Reshaping an antibody against the BRCT domain of hsr-9

Our target was the BRCT domain of the protein hsr-9, from Caenorhabditis elegans. The site was a mostly helical surface, where a run of lysines led into a mix of amide and hydrophobic side chains, with a strand and loop alongside.

Here is the target: IGKNIFTGKVFMLTSANRSNSASVPSMFKKKNLMNFITQNGGIVTEQLNSFQERYSNYEPLLISDTYYRTHKYLAALARGVPCVNNTWLQACGEQGKCVDYTDYVL

The binder was an antibody Fv, which began as: VH: EVQLQESGPSLVKPSQTLSLTCSVTGDLLEIDFWNWIRKFPGNKLEYMGYIFNEDDIYYNPSLKSRISITRDTSKNQYYLQLNSVTTEDTATYYCAREELLIKMDYWGQGTTLTVSS VL: DVLMTQTPLSLPVSLGDQASISCRSSQSVLDFFGNEWLEWYLQKPGQSPKLLIYKASTRFSGVPDRFSGSGSGTDFTLKISRVEAEDLGVYYCFQEGTDSETFGAGTKLELK

In silico complex, binder last:
Amino acid sequence: IGKNIFTGKVFMLTSANRSNSASVPSMFKKKNLMNFITQNGGIVTEQLNSFQERYSNYEPLLISDTYYRTHKYLAALARGVPCVNNTWLQACGEQGKCVDYTDYVL
Amino acid sequence: EVQLQESGPSLVKPSQTLSLTCSVTGDLLEIDFWNWIRKFPGNKLEYMGYIFNEDDIYYNPSLKSRISITRDTSKNQYYLQLNSVTTEDTATYYCAREELLIKMDYWGQGTTLTVSS
Amino acid sequence: DVLMTQTPLSLPVSLGDQASISCRSSQSVLDFFGNEWLEWYLQKPGQSPKLLIYKASTRFSGVPDRFSGSGSGTDFTLKISRVEAEDLGVYYCFQEGTDSETFGAGTKLELK
């Protein structure tokens, strides 16, 4: 896996299954996704205004496990931030590079 | 350097709510995972849960009906509430910072809480 | 729920002995990215728990090289090549590779 494949990118993560409800478990634990992002040079933020303020020079992405209309998803749409399926991160890990996310946009 | 300190009452009566505060210095709550753990008499540890933010909170299923973890980022504190306590909730309670790449690396000193009539 | 089974529960040793502690998880702690989310903590008498090993085999800063972690998937081992007095206490494994986060029951390392 190439070092720093997410350099210059800032991420926010969202999930349909808040508080680990009893619905169908996600294949990807959110904490593990955040670890992978950070290990590879990406920045993780939980402050939506950071996309346009502190990290305005970074490429913003919202990572989601579903197309579910969460508060974060709707706020990302309003800001023009791409919402990308978490399977894109899987593809990046498998290929050891930052794969084009276009086919993973939700 | 990161420092955590638990505070709250040392004695709570059965059926009441246990409430503890973790005060954090040297780190910001928005960046990391903030955990609660307890140790029972006899040295058994129980992981209770974490808060990352208001949308990303984990509760141990055995406690899920009784536990609440919240935070106040303006005070750099996070909180544990445990409802309907019994004497089986008597334990030493720890708060711990979990840095994403290096796990629970800073722990508070622990505070012993007794549930007794 | 993930069950974490530690063996032995009590491990009497003489100083200088090798020690080996086992931790078995009822579910794999390996994530898709290749990380093994298994940790070892030591709680010495009168102290808070301290991190020794994370990601199954990586020593935390300041942990002596006589400590080593190994294993994958569901079966993990902590070894101490030469036990010193400062190593006495209770060792706990901890997993966070599943939808839950779980401690083992602990292994008390104590003098014979």

Residues are numbered sequentially along each chain, not by an antibody scheme. Every structure and binding outcome here was predicted by computer, not measured.

The first trial made two swaps, heavy-chain Ile57→Thr and light-chain Gly97→Leu. The predicted hold on the target: looser. The threonine only grazed target Arg18 and Ser19, and the leucine, like the glycine, just brushed target Lys29 and Asn32. Meanwhile, light-chain Trp37 lost its hydrogen bond to target Asn32, and light-chain Glu101 its salt bridge to target Lys31. The starting design remained the current lead.

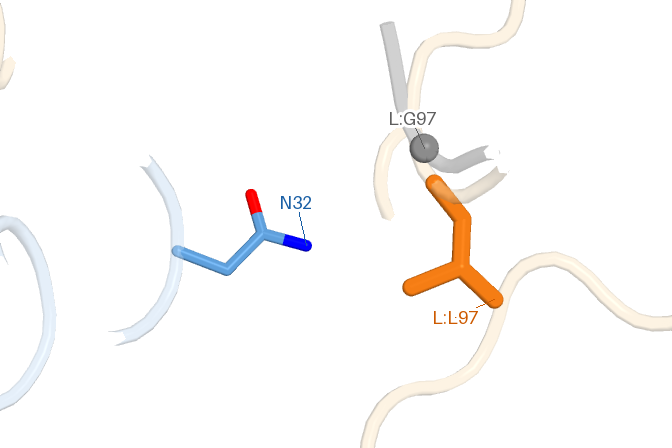
Light-chain Gly97→Leu beside target Asn32, with the old side chain gray, the new one orange and the target blue. Dashes in these pictures mark polar contacts in a single prediction; the discussion ignores those that don't recur across predictions.

With heavy-chain Ile31→Asn and Asn53→Asp, predicted binding rose. The isoleucine had made no lasting contact, whereas the new amide hydrogen-bonded to the backbone of target Glu46. Heavy-chain position 53 traded a hydrogen bond to that glutamate for a salt bridge with target Lys72. Those gains may have outweighed placing two negative charges close together, though neither swap was tested alone. Both were carried forward.

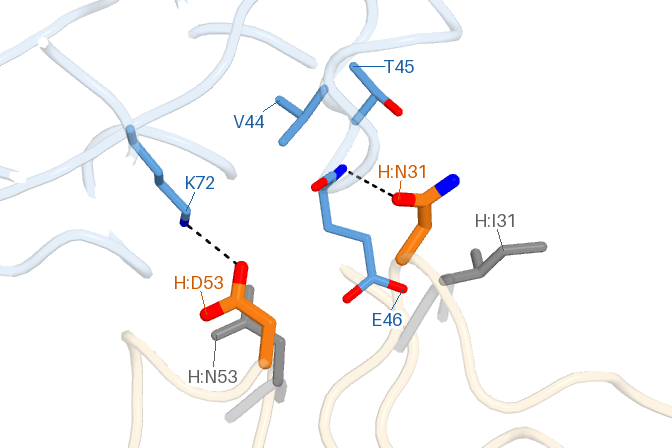
Heavy-chain Ile31→Asn and Asn53→Asp with target Val44, Thr45, Glu46 and Lys72.

Light-chain Asn35→Leu probably impaired binding, by the model's account. The asparagine had hydrogen-bonded to target Gln39, while leucine could only rest against that residue and target Phe36. Heavy-chain Leu101 also lost contact with target Asn35 and Gln39. A polar partner seemed to suit this spot, and the asparagine stayed.

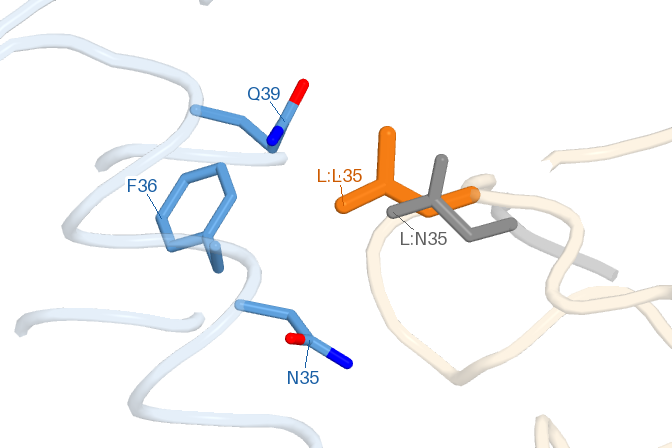
Light-chain Asn35→Leu with target Asn35, Phe36 and Gln39.

Next came heavy-chain Tyr50→Gln with light-chain Trp37→Ser. Honestly, in the prediction this mutant looked like a big step backward. The tyrosine had lain against target Lys31, and the tryptophan against target Asn35. Glutamine hardly reached the lysine, serine held nothing steadily, and the binder shifted on the target. Losing two broad rings may have unseated it, and the pair was dropped.

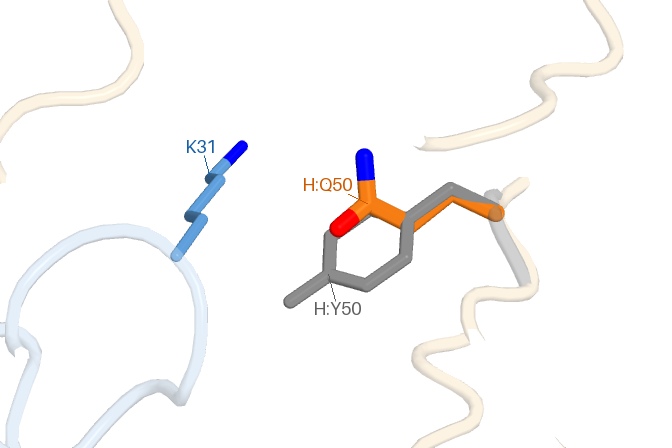
Heavy-chain Tyr50→Gln near target Lys31, with the old binder laid onto the new pose.

The fifth trial combined heavy-chain Lys103→Gly and light-chain Trp37→Leu. The computed hold: much looser. The lysine's faint contacts with target Lys31 and Asn35 disappeared, and the leucine skimmed target Asn32 instead of covering Asn35. This trial alone could not divide the blame, and neither swap was kept.

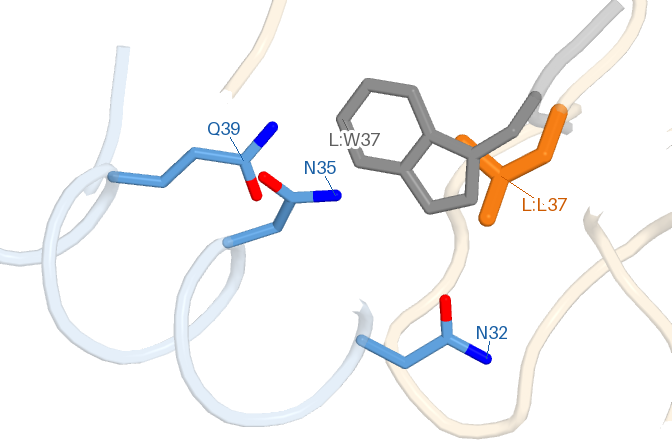
Light-chain Trp37→Leu with target Asn32, Asn35 and Gln39.

Given light-chain Trp37→Leu by itself, modelled binding dropped. Again, contact with target Asn35 gave way to a light touch on Asn32. Leucine is hydrophobic too, so what went missing was presumably the reach and flat face of the tryptophan ring. The current lead stood.

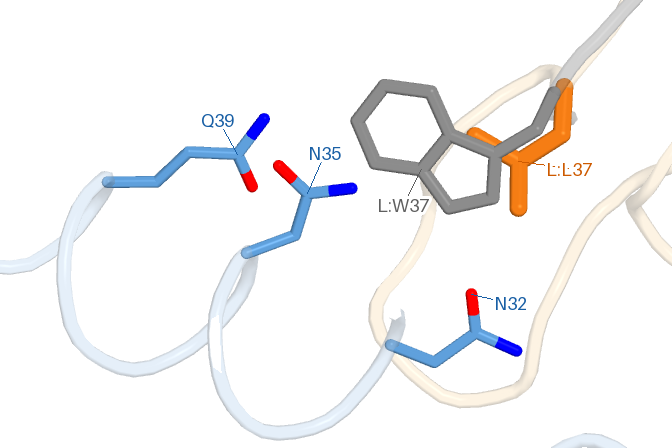
Target Asn32, Asn35 and Gln39 around light-chain Trp37→Leu.

Heavy-chain Glu98→Met with light-chain Ser100→Asp was predicted to impair binding severely. The glutamate had formed a salt bridge with target Lys31, and the serine had just reached target Lys29. Afterward the binder could not be placed reliably, so there were no new contacts to read. Removing the lysine's charge partner was a plausible but unproven cause. Both swaps were discarded.

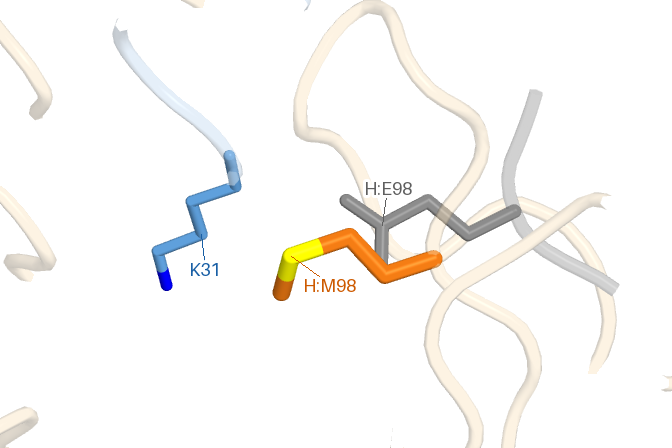
Heavy-chain Glu98→Met beside target Lys31.

The heavy-chain Asp32→Leu mutant, honestly, looked like an improvement in the model. Neither side chain made steady contact with the target, so direct contacts did not explain it. Next door, heavy-chain Asn31 gained packing and a hydrogen bond with target Thr45, while heavy-chain Glu30 exchanged its hydrogen bond to target Gln47 for packing. Perhaps the loop had settled more favorably. This swap joined the current lead.

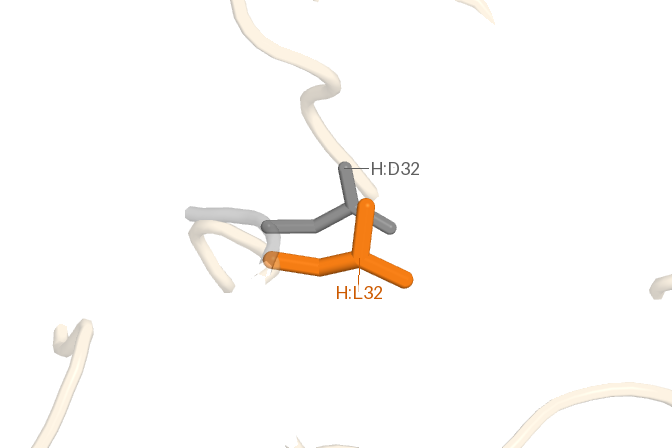
Heavy-chain Asp32→Leu, with no target residue close enough to draw.

Then came heavy-chain Lys103→Gly alone. The expected grip on the target: looser. The lysine had only grazed target Lys31 and Asn35, and glycine made no lasting contact. With so little lost directly, the cost may have come from extra flexibility in the third heavy-chain binding loop. The lysine was retained.

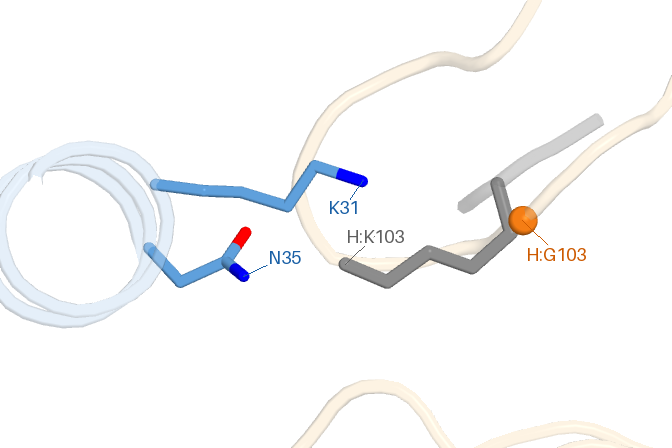
Heavy-chain Lys103→Gly with target Lys31 and Asn35.

With light-chain Gly97→Tyr, predicted binding fell sharply. In the current lead, this glycine made a backbone hydrogen bond to target Asn32. Tyrosine leaned against target Ser26, but that bond was gone. A bulky side chain probably hindered the backbone's close approach, and the swap was set aside.

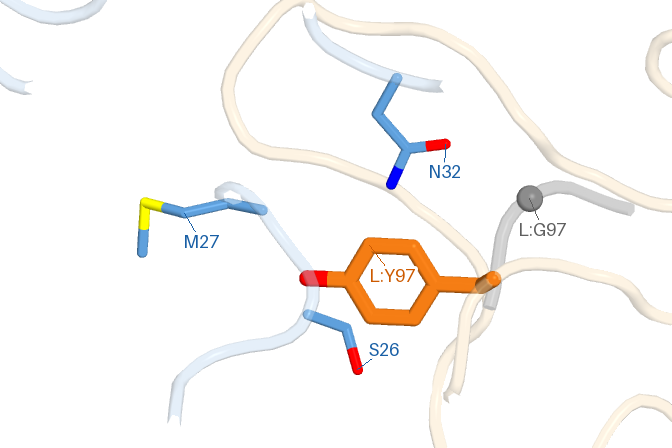
Light-chain Gly97→Tyr with target Ser26, Met27 and Asn32.

Heavy-chain Leu100→Ile with light-chain Glu96→Tyr probably weakened binding, as computed. Isoleucine kept the leucine's contacts with target Met34, Asn35 and Val44, and added Thr38. Tyrosine kept the backbone hydrogen bond to target Lys29, but replaced a salt bridge to Lys31 with simple packing. The lost charge was the likelier culprit, although the swaps were never separated. Neither went forward.

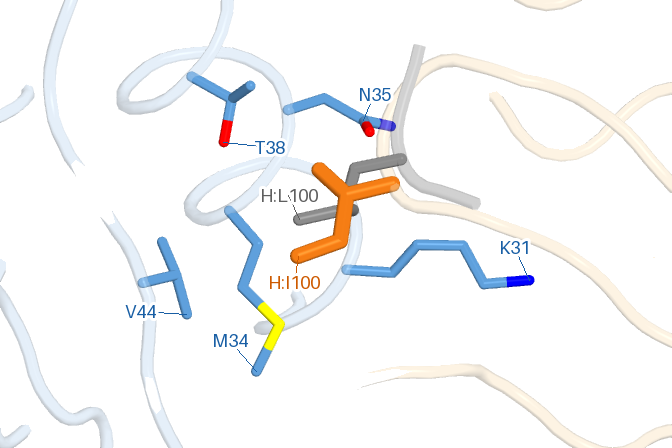
Heavy-chain Leu100→Ile among target Lys31, Met34, Asn35, Thr38 and Val44.

Tried alone, light-chain Gly97→Leu frankly looked like a step backward in predicted binding. The backbone hydrogen bond to target Asn32 vanished, leaving only glancing contacts with target Ser26, Lys29 and Asn32. As with tyrosine, the position seemed to tolerate bulk poorly, and glycine stayed.

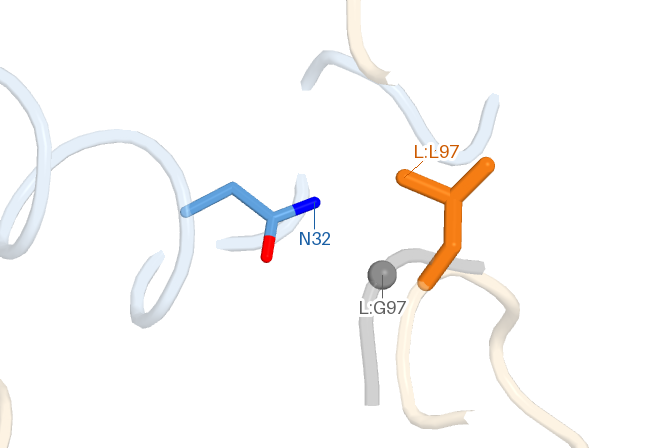
Light-chain Gly97→Leu next to target Asn32.

The next swap was light-chain Phe33→Leu. Its modelled effect on the hold: looser. The ring had lain across target Leu33, Phe36, Leu89 and Gly93. Leucine kept target Phe36 and reached Gln90 but let go of the rest, apparently too small to span this hydrophobic patch. The current lead was unchanged.

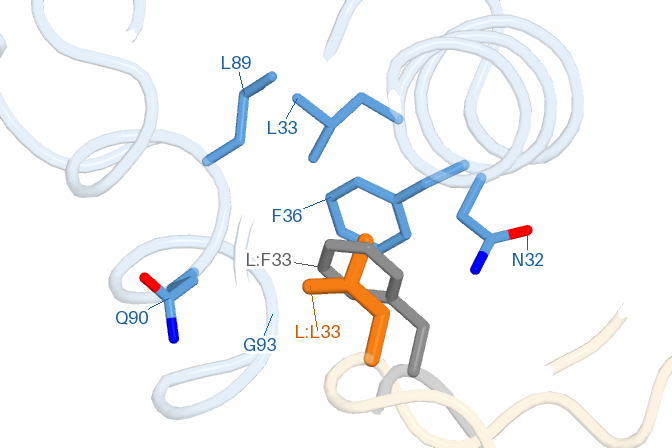
Light-chain Phe33→Leu with target Leu33, Phe36, Leu89, Gln90 and Gly93.

Given heavy-chain Leu29→Gly, computed binding stayed about level. Neither residue held the target steadily. Nearby, heavy-chain Glu30 gained hydrogen bonds to target Thr45 and the Glu46 backbone, while heavy-chain Asn31 lost its contacts with that threonine. The changes may have roughly cancelled, and the swap was not adopted.

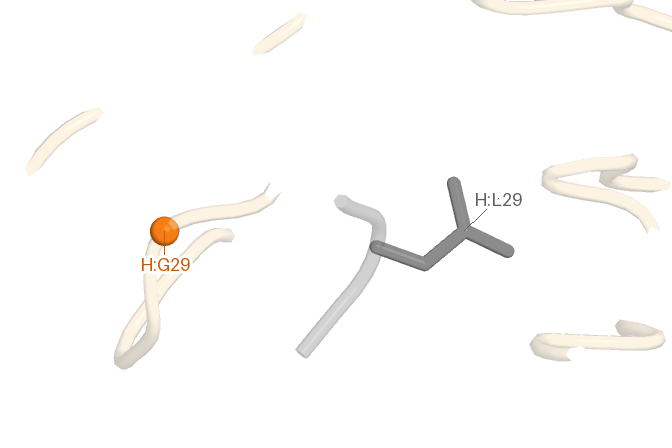
Heavy-chain Leu29→Gly, with the old binder laid onto the new pose and no target residue near enough to draw.

Light-chain Trp37→Leu, tried again now that the current lead carried heavy-chain Leu32, was predicted to impair binding badly. Once more, the ring's packing against target Asn35 was replaced by a faint contact with Asn32. Heavy-chain Leu101 also lost its packing and backbone hydrogen bond with target Asn35, suggesting that the tryptophan helped seat both chains against that residue. The tryptophan was kept.

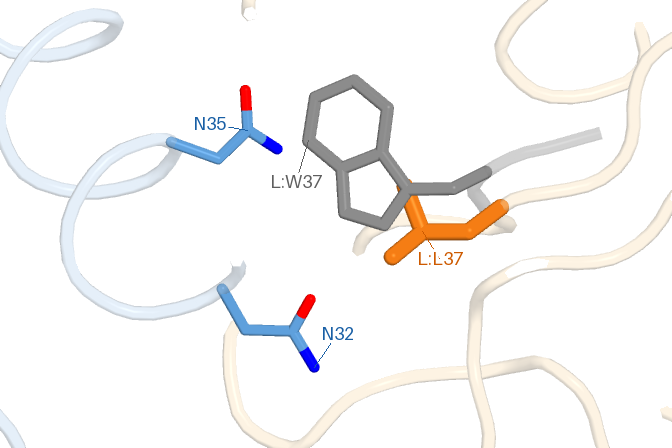
Light-chain Trp37→Leu beside target Asn32 and Asn35.

Heavy-chain Lys103→Gly with light-chain Thr98→Gly honestly looked like a step backward in the prediction. The light-chain backbone hydrogen bond to target Lys29 survived, while heavy-chain Lys103's slight contacts with target Lys31 and Asn35 were lost again. Since the heavy-chain swap had already been unfavorable alone, this said little about the threonine. Both swaps were left behind.

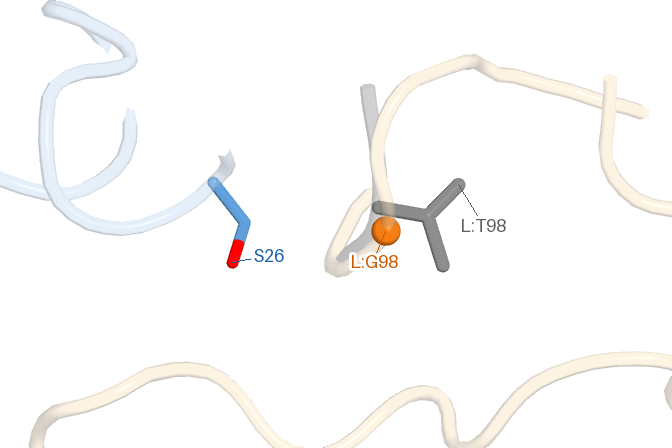
Light-chain Thr98→Gly near target Ser26.

So the best design came from the eighth trial. It carried heavy-chain Ile31→Asn, Asp32→Leu and Asn53→Asp, and was predicted to bind far better than the start, with a confidently modelled interface.

Its sequence was: VH: EVQLQESGPSLVKPSQTLSLTCSVTGDLLENLFWNWIRKFPGNKLEYMGYIFDEDDIYYNPSLKSRISITRDTSKNQYYLQLNSVTTEDTATYYCAREELLIKMDYWGQGTTLTVSS VL: DVLMTQTPLSLPVSLGDQASISCRSSQSVLDFFGNEWLEWYLQKPGQSPKLLIYKASTRFSGVPDRFSGSGSGTDFTLKISRVEAEDLGVYYCFQEGTDSETFGAGTKLELK

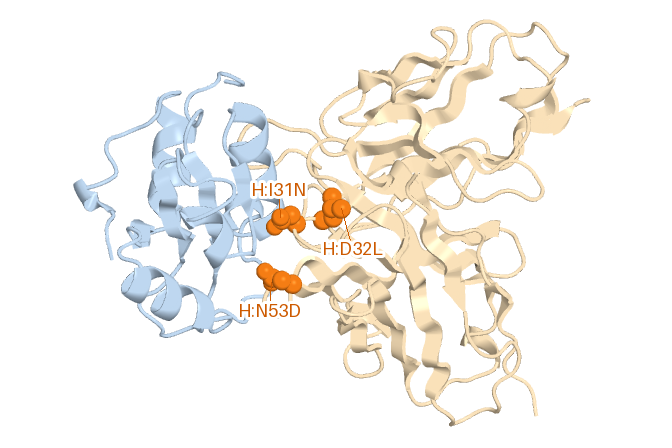
The whole final complex, with the target pale blue, the binder pale orange and the side chains that differ from the start as orange spheres.

What, then, did this target want? The predictions favored acidic side chains facing its lysines: heavy-chain Glu98 and light-chain Glu96 at target Lys31, light-chain Glu101 at target Lys29 and Lys31, and heavy-chain Asp53 at target Lys72. They favored amides at polar spots, with heavy-chain Asn31 at target Thr45 and Glu46, and light-chain Asn35 at target Gln39. The case for those acids and for heavy-chain Asn31 rested on contacts and paired swaps. Just off the interface, leucine was preferred to aspartate at heavy-chain position 32.

They also favored large rings, with light-chain Phe33 on the hydrophobic patch and light-chain Trp37 against target Asn35. Heavy-chain Phe33, Tyr50, Phe52, Leu100 and Leu101 supplied further packing along the target helix from Lys31 to Gln39. What the predictions argued against was shrinking those light-chain rings, removing the acids around target Lys31, adding bulk at light-chain Gly97, or putting glycine in place of heavy-chain Lys103.